The binder covered a mostly helical surface of a KaiC-like domain-containing protein from Haloarculaceae, where nonpolar side chains lay among arginines and acidic residues. The binder itself was a 75-residue miniprotein that met this surface with its first two helices.

Target sequence: MSSAGALDDIGDVSNVLVLGPSVDESVDTGCKRLLTAGDEEAVLVVSFMLSPKQWVDGWVERVGDLPEELVVVTTSDAFTQPGETEDDLPDPVTVEYLSSPGDLTGIGMVVSKYLERWHEADREMAVCFDSLTTLLQYGETHSIYRFLHLITTRISGADARAHFHLDPDTQDKQTVSTITSTFQAIARHTDSGWEVKRR

Starting binder sequence: MTLDDLFFYYMDVLNSGRDRKSRSEFRDLRRAFIDAFKALRARKRAEGLDPQEVDEDEYEEFMALVRPALDDFLA

The two are predicted to dock like this:
Amino acid sequence: MSSAGALDDIGDVSNVLVLGPSVDESVDTGCKRLLTAGDEEAVLVVSFMLSPKQWVDGWVERVGDLPEELVVVTTSDAFTQPGETEDDLPDPVTVEYLSSPGDLTGIGMVVSKYLERWHEADREMAVCFDSLTTLLQYGETHSIYRFLHLITTRISGADARAHFHLDPDTQDKQTVSTITSTFQAIARHTDSGWEVKRR
Amino acid sequence: MTLDDLFFYYMDVLNSGRDRKSRSEFRDLRRAFIDAFKALRARKRAEGLDPQEVDEDEYEEFMALVRPALDDFLA
């Protein structure tokens, strides 16, 4: 019951690193708990593993009503199932396409676009980055570290809340440690639930 | 230099203006850089060029597009 309750200890921290296995129901429950912790009117998700429809269906199953605005950033290739189109998505959903998960400039441009738009409109906003695991497979590691520093600074400056997924079992300990040092709070999924550490 | 290097420079400039610059100054800077990134990325795609490789001529063209807003922002 209270396995995800520990995530409440994150409070008002802008940027959270979520450590847990890829494609896990408990991690997904934690993800949606973080995205609905406030009165968020607008949600942006960078989704490299799930198609927009898969992500939206997962939200409806776990949360119910969609936020007033939901932006799903995806790639134009293998993550879209045959027969799925934007026309199958509910009205509040907008899809943004990138050519590849390794397109740091493209990711940054899209994220910055919506951070600016929503901040100027005084909207409560939340961001989900799913996942750094995928990003590390496509991008140069030092560029990714610099990208993380810059984008988390922008997110904080916009008064947004964001969480970033990383599967620690797919990375060496040095990479996990370096990425961890960028974040104000760490939410680690364990067999017994969630452990939260604030810095 | 790479396209990501130009983007990181842009982000550094944005971050340097935090708590110092107006909404309109941020908007003007973002508009100039985003338009310049879109133009460069579209050219790379249309010509089948390496999306990350930015040569001297491309860099100079990029900077010419953003310089008015950049100079105002850094002033």

All structures and binding effects here were computed, not measured, and may be mistaken. Each round altered the baseline, meaning the best design up to that point.

## Round 1: F37L

The F37L variant, set against the starting baseline, was predicted to be a much weaker binder. Phe37, on the binder's second helix, had rested against the target's Met109. Leucine made no lasting contact with the target, and the binder shifted position. Leucine is also hydrophobic, so the loss may have come from giving up the reach and broad face of the ring, which suit a methionine partner.

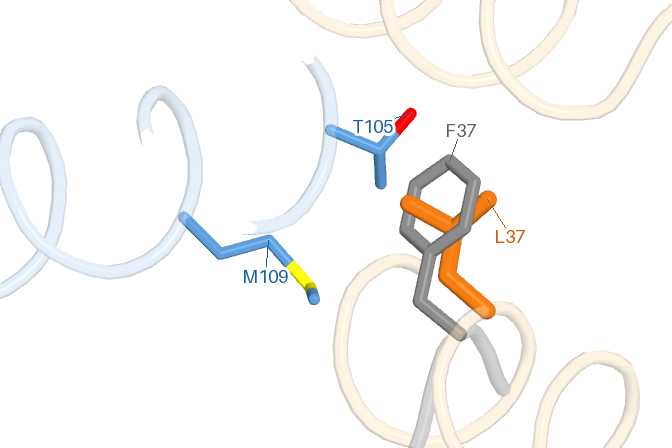
The F37L change, with the old side chain in gray, the new one in orange, and target residues Thr105 and Met109 in blue. Each close-up shows one of several predicted models, with close polar atoms joined by dashes; a bond that most other predictions lack is treated as absent in the text.

## Round 2: F37T

For the F37T variant, the predicted strength of binding shrank sharply. Threonine still touched the target's Met109, so the contacts alone did not explain the drop. Taken with the leucine result, it suggested that merely reaching Met109 was not enough, and that the size or shape of the ring mattered. Phe37 stayed.

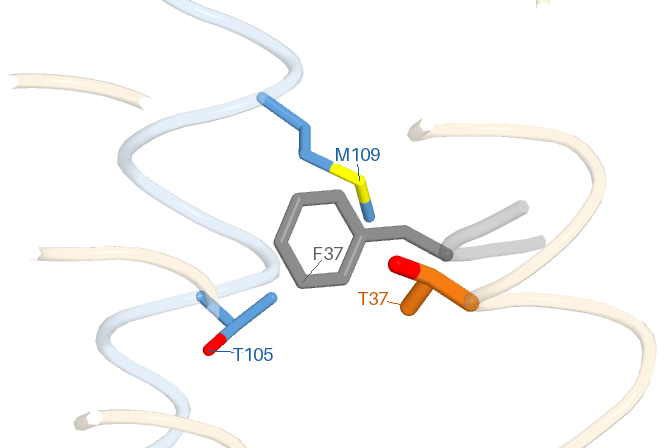
The F37T change beside target residues Thr105 and Met109.

## Round 3: F8H+N15L

It seemed from the prediction that F8H+N15L, placed in the baseline, was highly unfavorable to binding. On the binder's first helix, Phe8 had nestled among the target's Ser143, Arg146, Phe147 and Leu150, while Asn15 lay against the target's Thr153. The variant could not be placed reliably, so there were no new contacts to read. A polar histidine plausibly suited that partly greasy site less well, but either change could have been responsible.

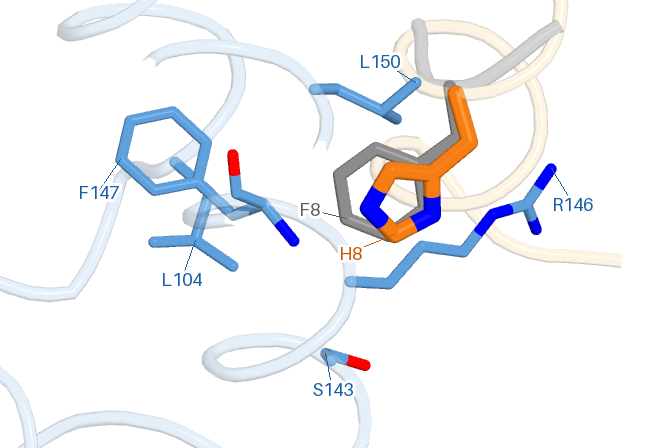
F8H, with the variant laid onto the earlier pose, among target residues Leu104, Ser143, Arg146, Phe147 and Leu150.

## Round 4: N15Y+K38W

The binder was altered by N15Y+K38W, and its modelled grip on the target loosened greatly. The binder's Asn15 had contacted the target's Thr153, whereas Lys38, on the second helix, had only grazed the target's Met109. No trustworthy arrangement of the complex emerged. Two bulky aromatics may have crowded the interface, though their effects could not be separated.

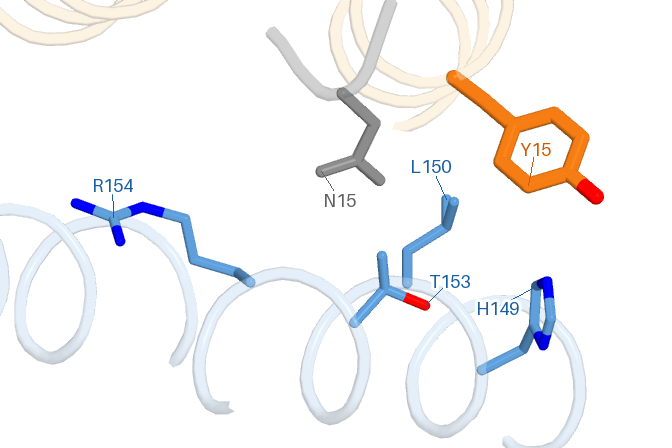
N15Y near target residues His149, Leu150, Thr153 and Arg154.

## Round 5: D4A+F7Y+Y9M

Relative to the baseline, D4A+F7Y+Y9M made the predicted interaction far weaker. On the first helix, Asp4 had hydrogen-bonded to the backbone and side chain of the target's Thr105, and Phe7 had covered the target's Thr105, Gly108 and Met109. The binder's Tyr9 had no consistent partner.

The variant's placement was uncertain. Alanine's side chain cannot make those hydrogen bonds, and tyrosine adds a hydroxyl that is costly to bury, so both were reasonable suspects. The starting design remained the baseline.

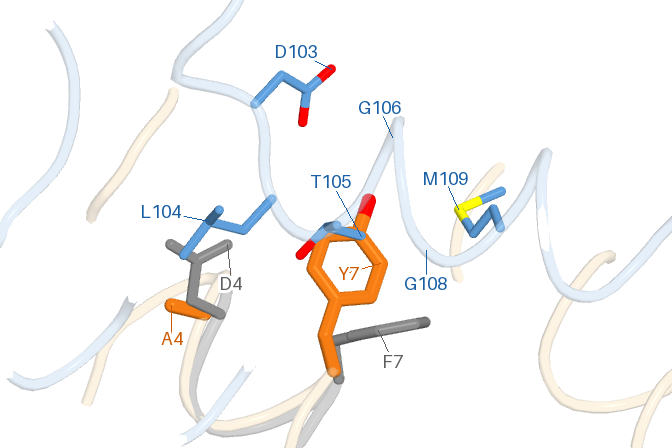
F7Y and D4A, overlaid on the earlier pose, with target residues Asp103, Leu104, Thr105, Gly106, Gly108 and Met109.

## Round 6: F26Q

Swapped into the baseline, the F26Q change boosted predicted binding. Phe26, on the binder's second helix, had made no sustained target contact, and glutamine only brushed the target's Arg154. So faint a contact hardly explained the gain. Possibly a polar amide was more comfortable near that charged residue than a hydrophobic ring had been. F26Q was carried forward.

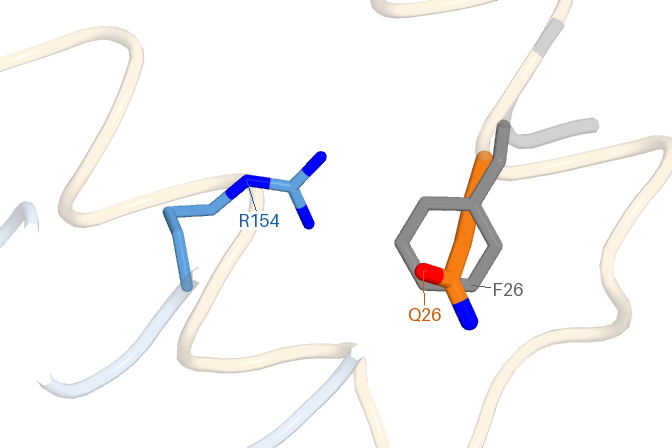
F26Q shown with the target's Arg154.

## Round 7: F8Q+R41S

The F8Q+R41S variant, set against the new baseline, was a far weaker binder in the prediction. It gave up the Phe8 ring that lay against the target's Phe147, Leu150 and their neighbors, along with the salt bridge from Arg41, on the second helix, to the target's Asp103. No dependable bound position was found. Nonpolar packing and charge pairing were removed together, so neither loss could be blamed alone.

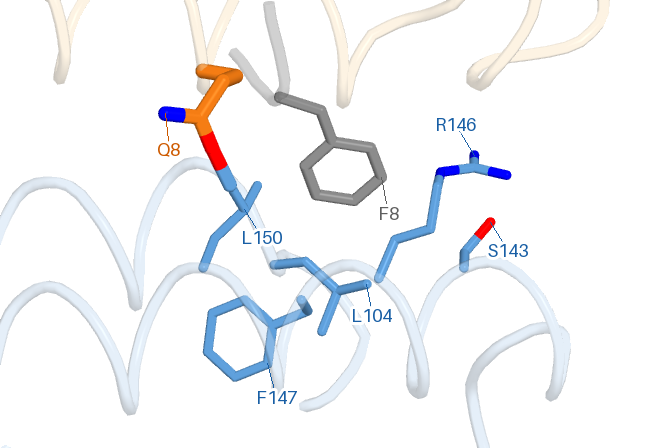
F8Q among target residues Leu104, Ser143, Arg146, Phe147 and Leu150.

## Round 8: F8H+N15Y

For the F8H+N15Y variant, computed binding strength fell steeply. In the baseline, the binder's Phe8 occupied the site around the target's Phe147, and its Asn15 lay against the target's Thr153 and Arg154. The variant docked differently, with His8 skimming the target's Ser76 and Tyr15 against the target's Leu50. These contacts probably reflected a poor fit at the original site more than a useful alternative, and the pair was dropped.

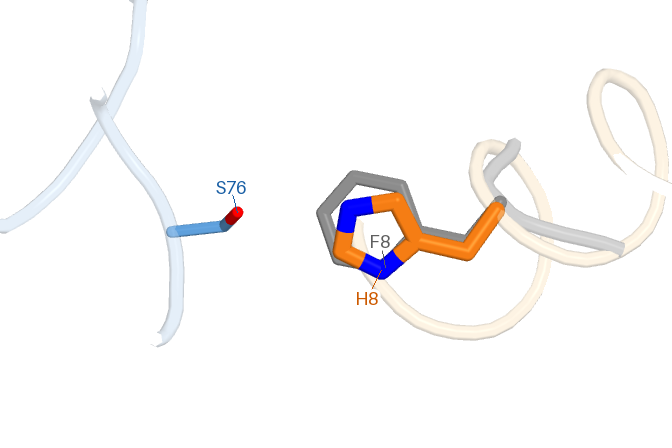
F8H near the target's Ser76, with the old binder laid onto the new pose.

## Round 9: L3G+N15Y

L3G+N15Y appeared strongly unfavorable to binding when modelled in the baseline. Leu3, near the start of the first helix, had leaned on the target's Thr105. Glycine removes that side chain and tends to destabilize helices, while tyrosine added bulk where the binder's Asn15 had met the target's Thr153 and Arg154. The complex had no convincing geometry. Every variant replacing Asn15 had fared badly, but always with a second change present.

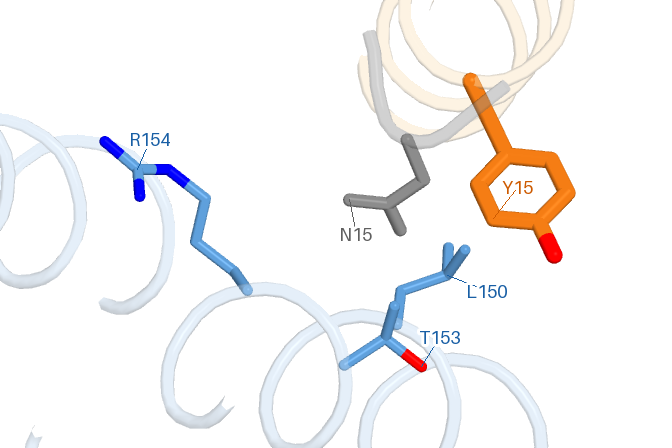
N15Y beside target residues Leu150, Thr153 and Arg154.

## Round 10: D12E+E25L

With D12E+E25L, the binder's predicted grip on the target tightened. Asp12, on the first helix, had formed a salt bridge with the target's Arg146. Glutamate, longer by one methylene, kept that bridge and also reached the target's Leu150, and the binder's Asp5 gained its own bridge to Arg146.

Position 25, on the second helix, had no regular target contact before or after. The contacts therefore pointed toward D12E, although leucine might have helped by stabilizing its helix. Both changes entered the baseline.

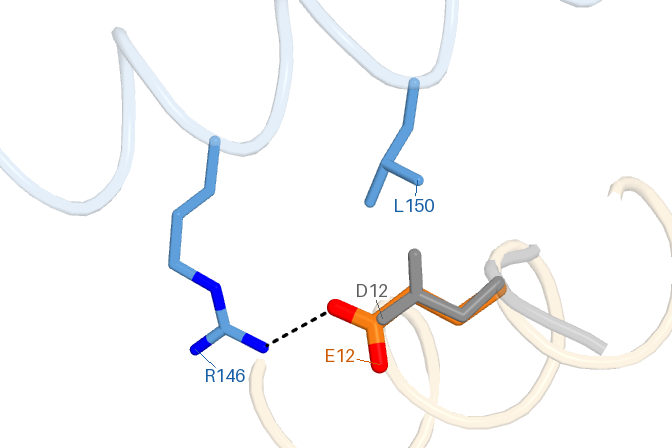
D12E with target residues Arg146 and Leu150.

## Round 11: M11L+L14Y+R30N

Relative to that baseline, M11L+L14Y+R30N made the computed interaction stronger. On the first helix, Met11 had touched the target's Leu150, Ile151 and Arg154, while Leu11 touched only Leu150. The binder's Tyr14 lay against Arg154, as Leu14 had. On the second helix, Arg30 had formed salt bridges with the target's Glu116 and Glu120. Asn30 gave these up, stayed against Glu116, and hydrogen-bonded to both Glu116 and Arg154.

Elsewhere, the binder's Tyr10 gained a hydrogen bond to Arg154, and its Arg41 settled against the target's Met109. A plausible reading was that Arg154 was better accommodated, since arginine pairs well with aromatic rings and hydrogen-bond acceptors. All three changes were kept, with the credit undivided.

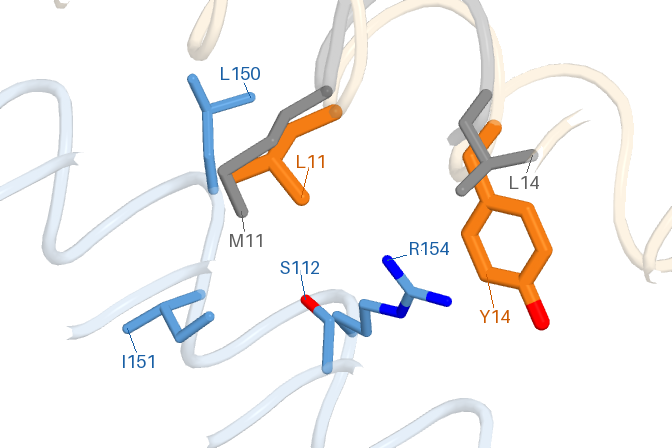
M11L and L14Y with target residues Ser112, Leu150, Ile151 and Arg154.

## Round 12: D4E+F7D+Y14F

Swapped into the baseline, D4E+F7D+Y14F severely impaired predicted binding. The binder's Asp4 had touched the target's Leu104 and hydrogen-bonded to Thr105, its Phe7 had covered the patch around the target's Gly108, and its Tyr14 had flanked the target's Arg154. The variant found no reliable seat. Putting a charged aspartate on a largely nonpolar patch looked the likeliest cause, though lengthening Asp4 or removing the Tyr14 hydroxyl could have contributed.

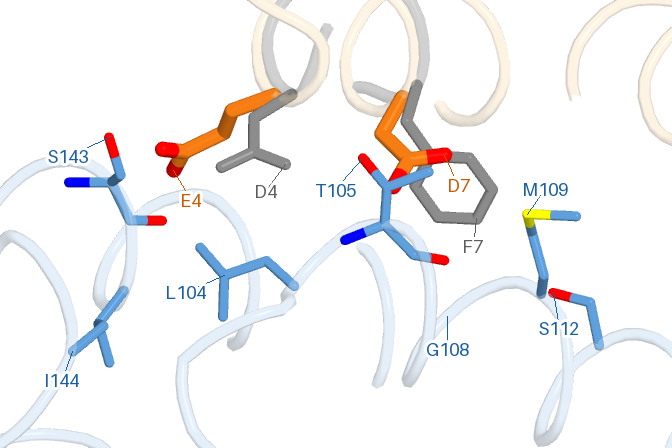
F7D and D4E, overlaid on the earlier pose, with target residues including Leu104, Thr105, Gly108 and Met109.

## Round 13: F7K+N30Y

The F7K+N30Y variant was expected to be a much weaker binder than the baseline. Lysine brought a charge where the binder's Phe7 had met the target's Thr105, Gly108 and Met109. Tyrosine replaced the compact Asn30 amide that had linked the target's Glu116 and Arg154. Either could have disrupted the fit, and the modelled complex was too uncertain to show which. Neither was kept.

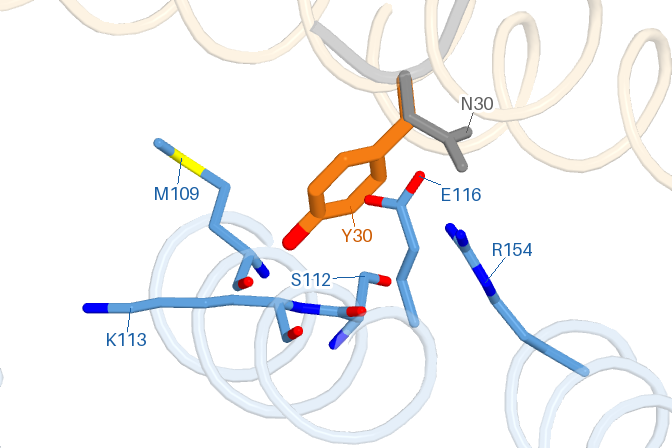
N30Y, overlaid on the earlier pose, with target residues Met109, Ser112, Lys113, Glu116 and Arg154.

## Round 14: L11M+I34F

For the L11M+I34F variant, predicted binding strength persisted at about the same level. The binder's Met11 regained the target's Ile151 and Arg154 alongside Leu150. On the second helix, Phe34 kept isoleucine's contact with the target's Met109 and added Lys113. The binder's Asn15 also picked up Arg154, while its Arg41 lost Met109. Touching more residues brought no evident benefit, and the baseline kept Leu11 and Ile34.

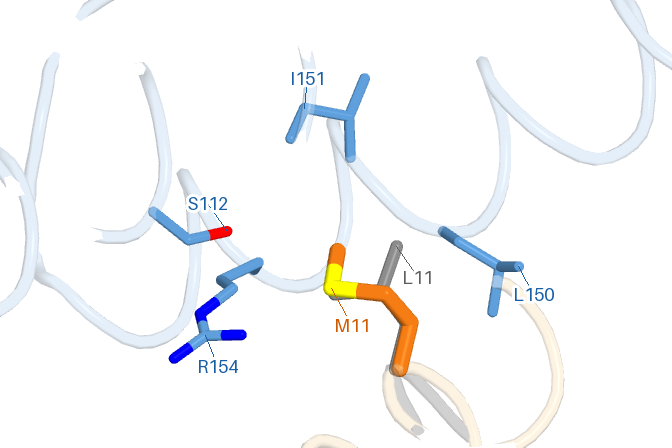
L11M with target residues Ser112, Leu150, Ile151 and Arg154.

## Round 15: F8M+L11R

It seemed that F8M+L11R was very unfavorable to modelled binding. The binder's Phe8 and Leu11 had both rested on the target's Leu150, but the variant sat in a different place. Met8 lay against the target's Asp77. Arg11 formed a salt bridge with that aspartate, touched the target's Ala78, and hydrogen-bonded to its Thr74, Thr75 and the backbone of Phe48 and Leu50. Plentiful polar contacts apparently did not make up for leaving the hydrophobic site, and the baseline stood.

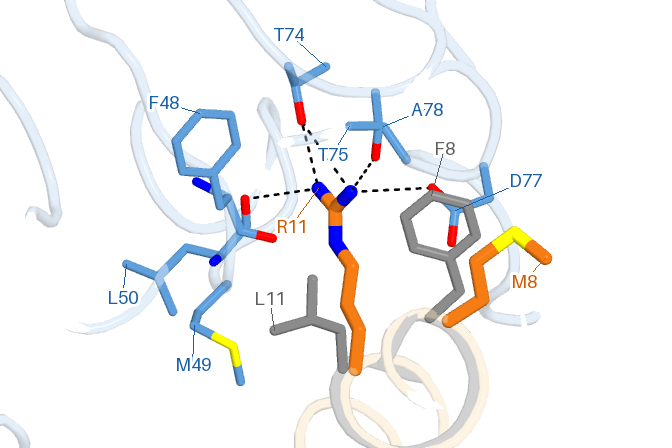
L11R and F8M, with the old binder laid onto the new pose, near target residues including Phe48, Leu50, Thr74, Thr75 and Asp77.

## Round 16: R27Q

The binder was altered by R27Q, and its predicted grip stayed about as it was. Arg27, on the second helix, had been in marginal contact with the target's Glu116 and Glu120. Glutamine lay against Glu120 and hydrogen-bonded to it. The new bond may simply have offset the lost attraction between opposite charges. The change was not adopted.

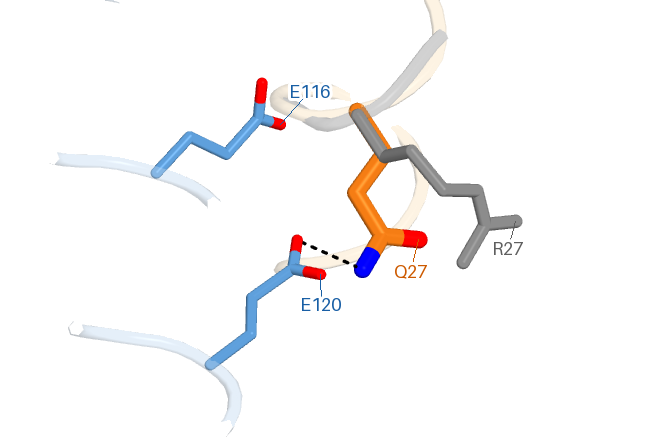
R27Q with target residues Glu116 and Glu120.

## The resulting design

The best design was the one from round 11, carrying M11L+D12E+L14Y+E25L+F26Q+R30N. It was predicted to bind far better than the starting design, with a confidently modelled interface.

Final binder sequence: MTLDDLFFYYLEVYNSGRDRKSRSLQRDLNRAFIDAFKALRARKRAEGLDPQEVDEDEYEEFMALVRPALDDFLA

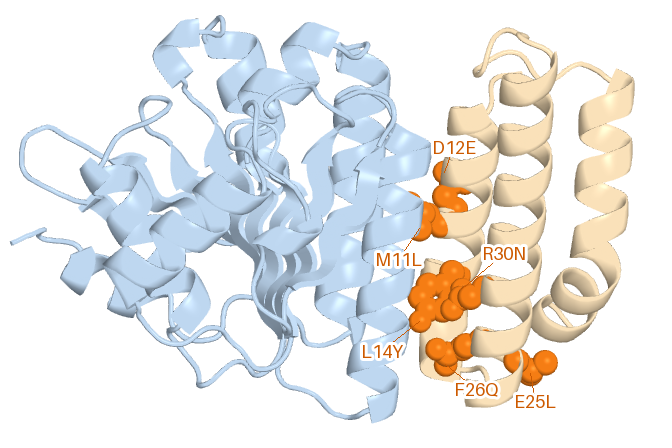
The whole final complex, with the target in pale blue, the binder in pale orange, and side chains that differ from the start as orange spheres.

## What this target wants

The predictions favored an aromatic core on the binder: Phe7 over the target's Thr105, Gly108 and Met109, Phe8 against its Phe147 and Leu150, and Phe37 on its Thr105 and Met109. Only Phe37 was tested alone, so the case for the other two rested on combined changes. Binder positions 11 and 34 completed the hydrophobic surface, and tolerated methionine and phenylalanine together in place of leucine and isoleucine.

Around that core, the favored design matched the target's polar groups. The binder's Asp4 hydrogen-bonded to the target's Thr105, its acidic Asp5 and Glu12 paired with Arg146, and its Arg41 paired with Asp103. The binder's Tyr10, Tyr14 and Asn30 surrounded the target's Arg154, and glutamine was preferred to phenylalanine at nearby binder position 26.

The predictions disfavored smaller side chains at binder position 37, as well as combinations that put a charge at 7 or 11 or replaced Phe8 or Asn15. Extra contacts alone were a poor guide, especially when the binder had left its original site to make them.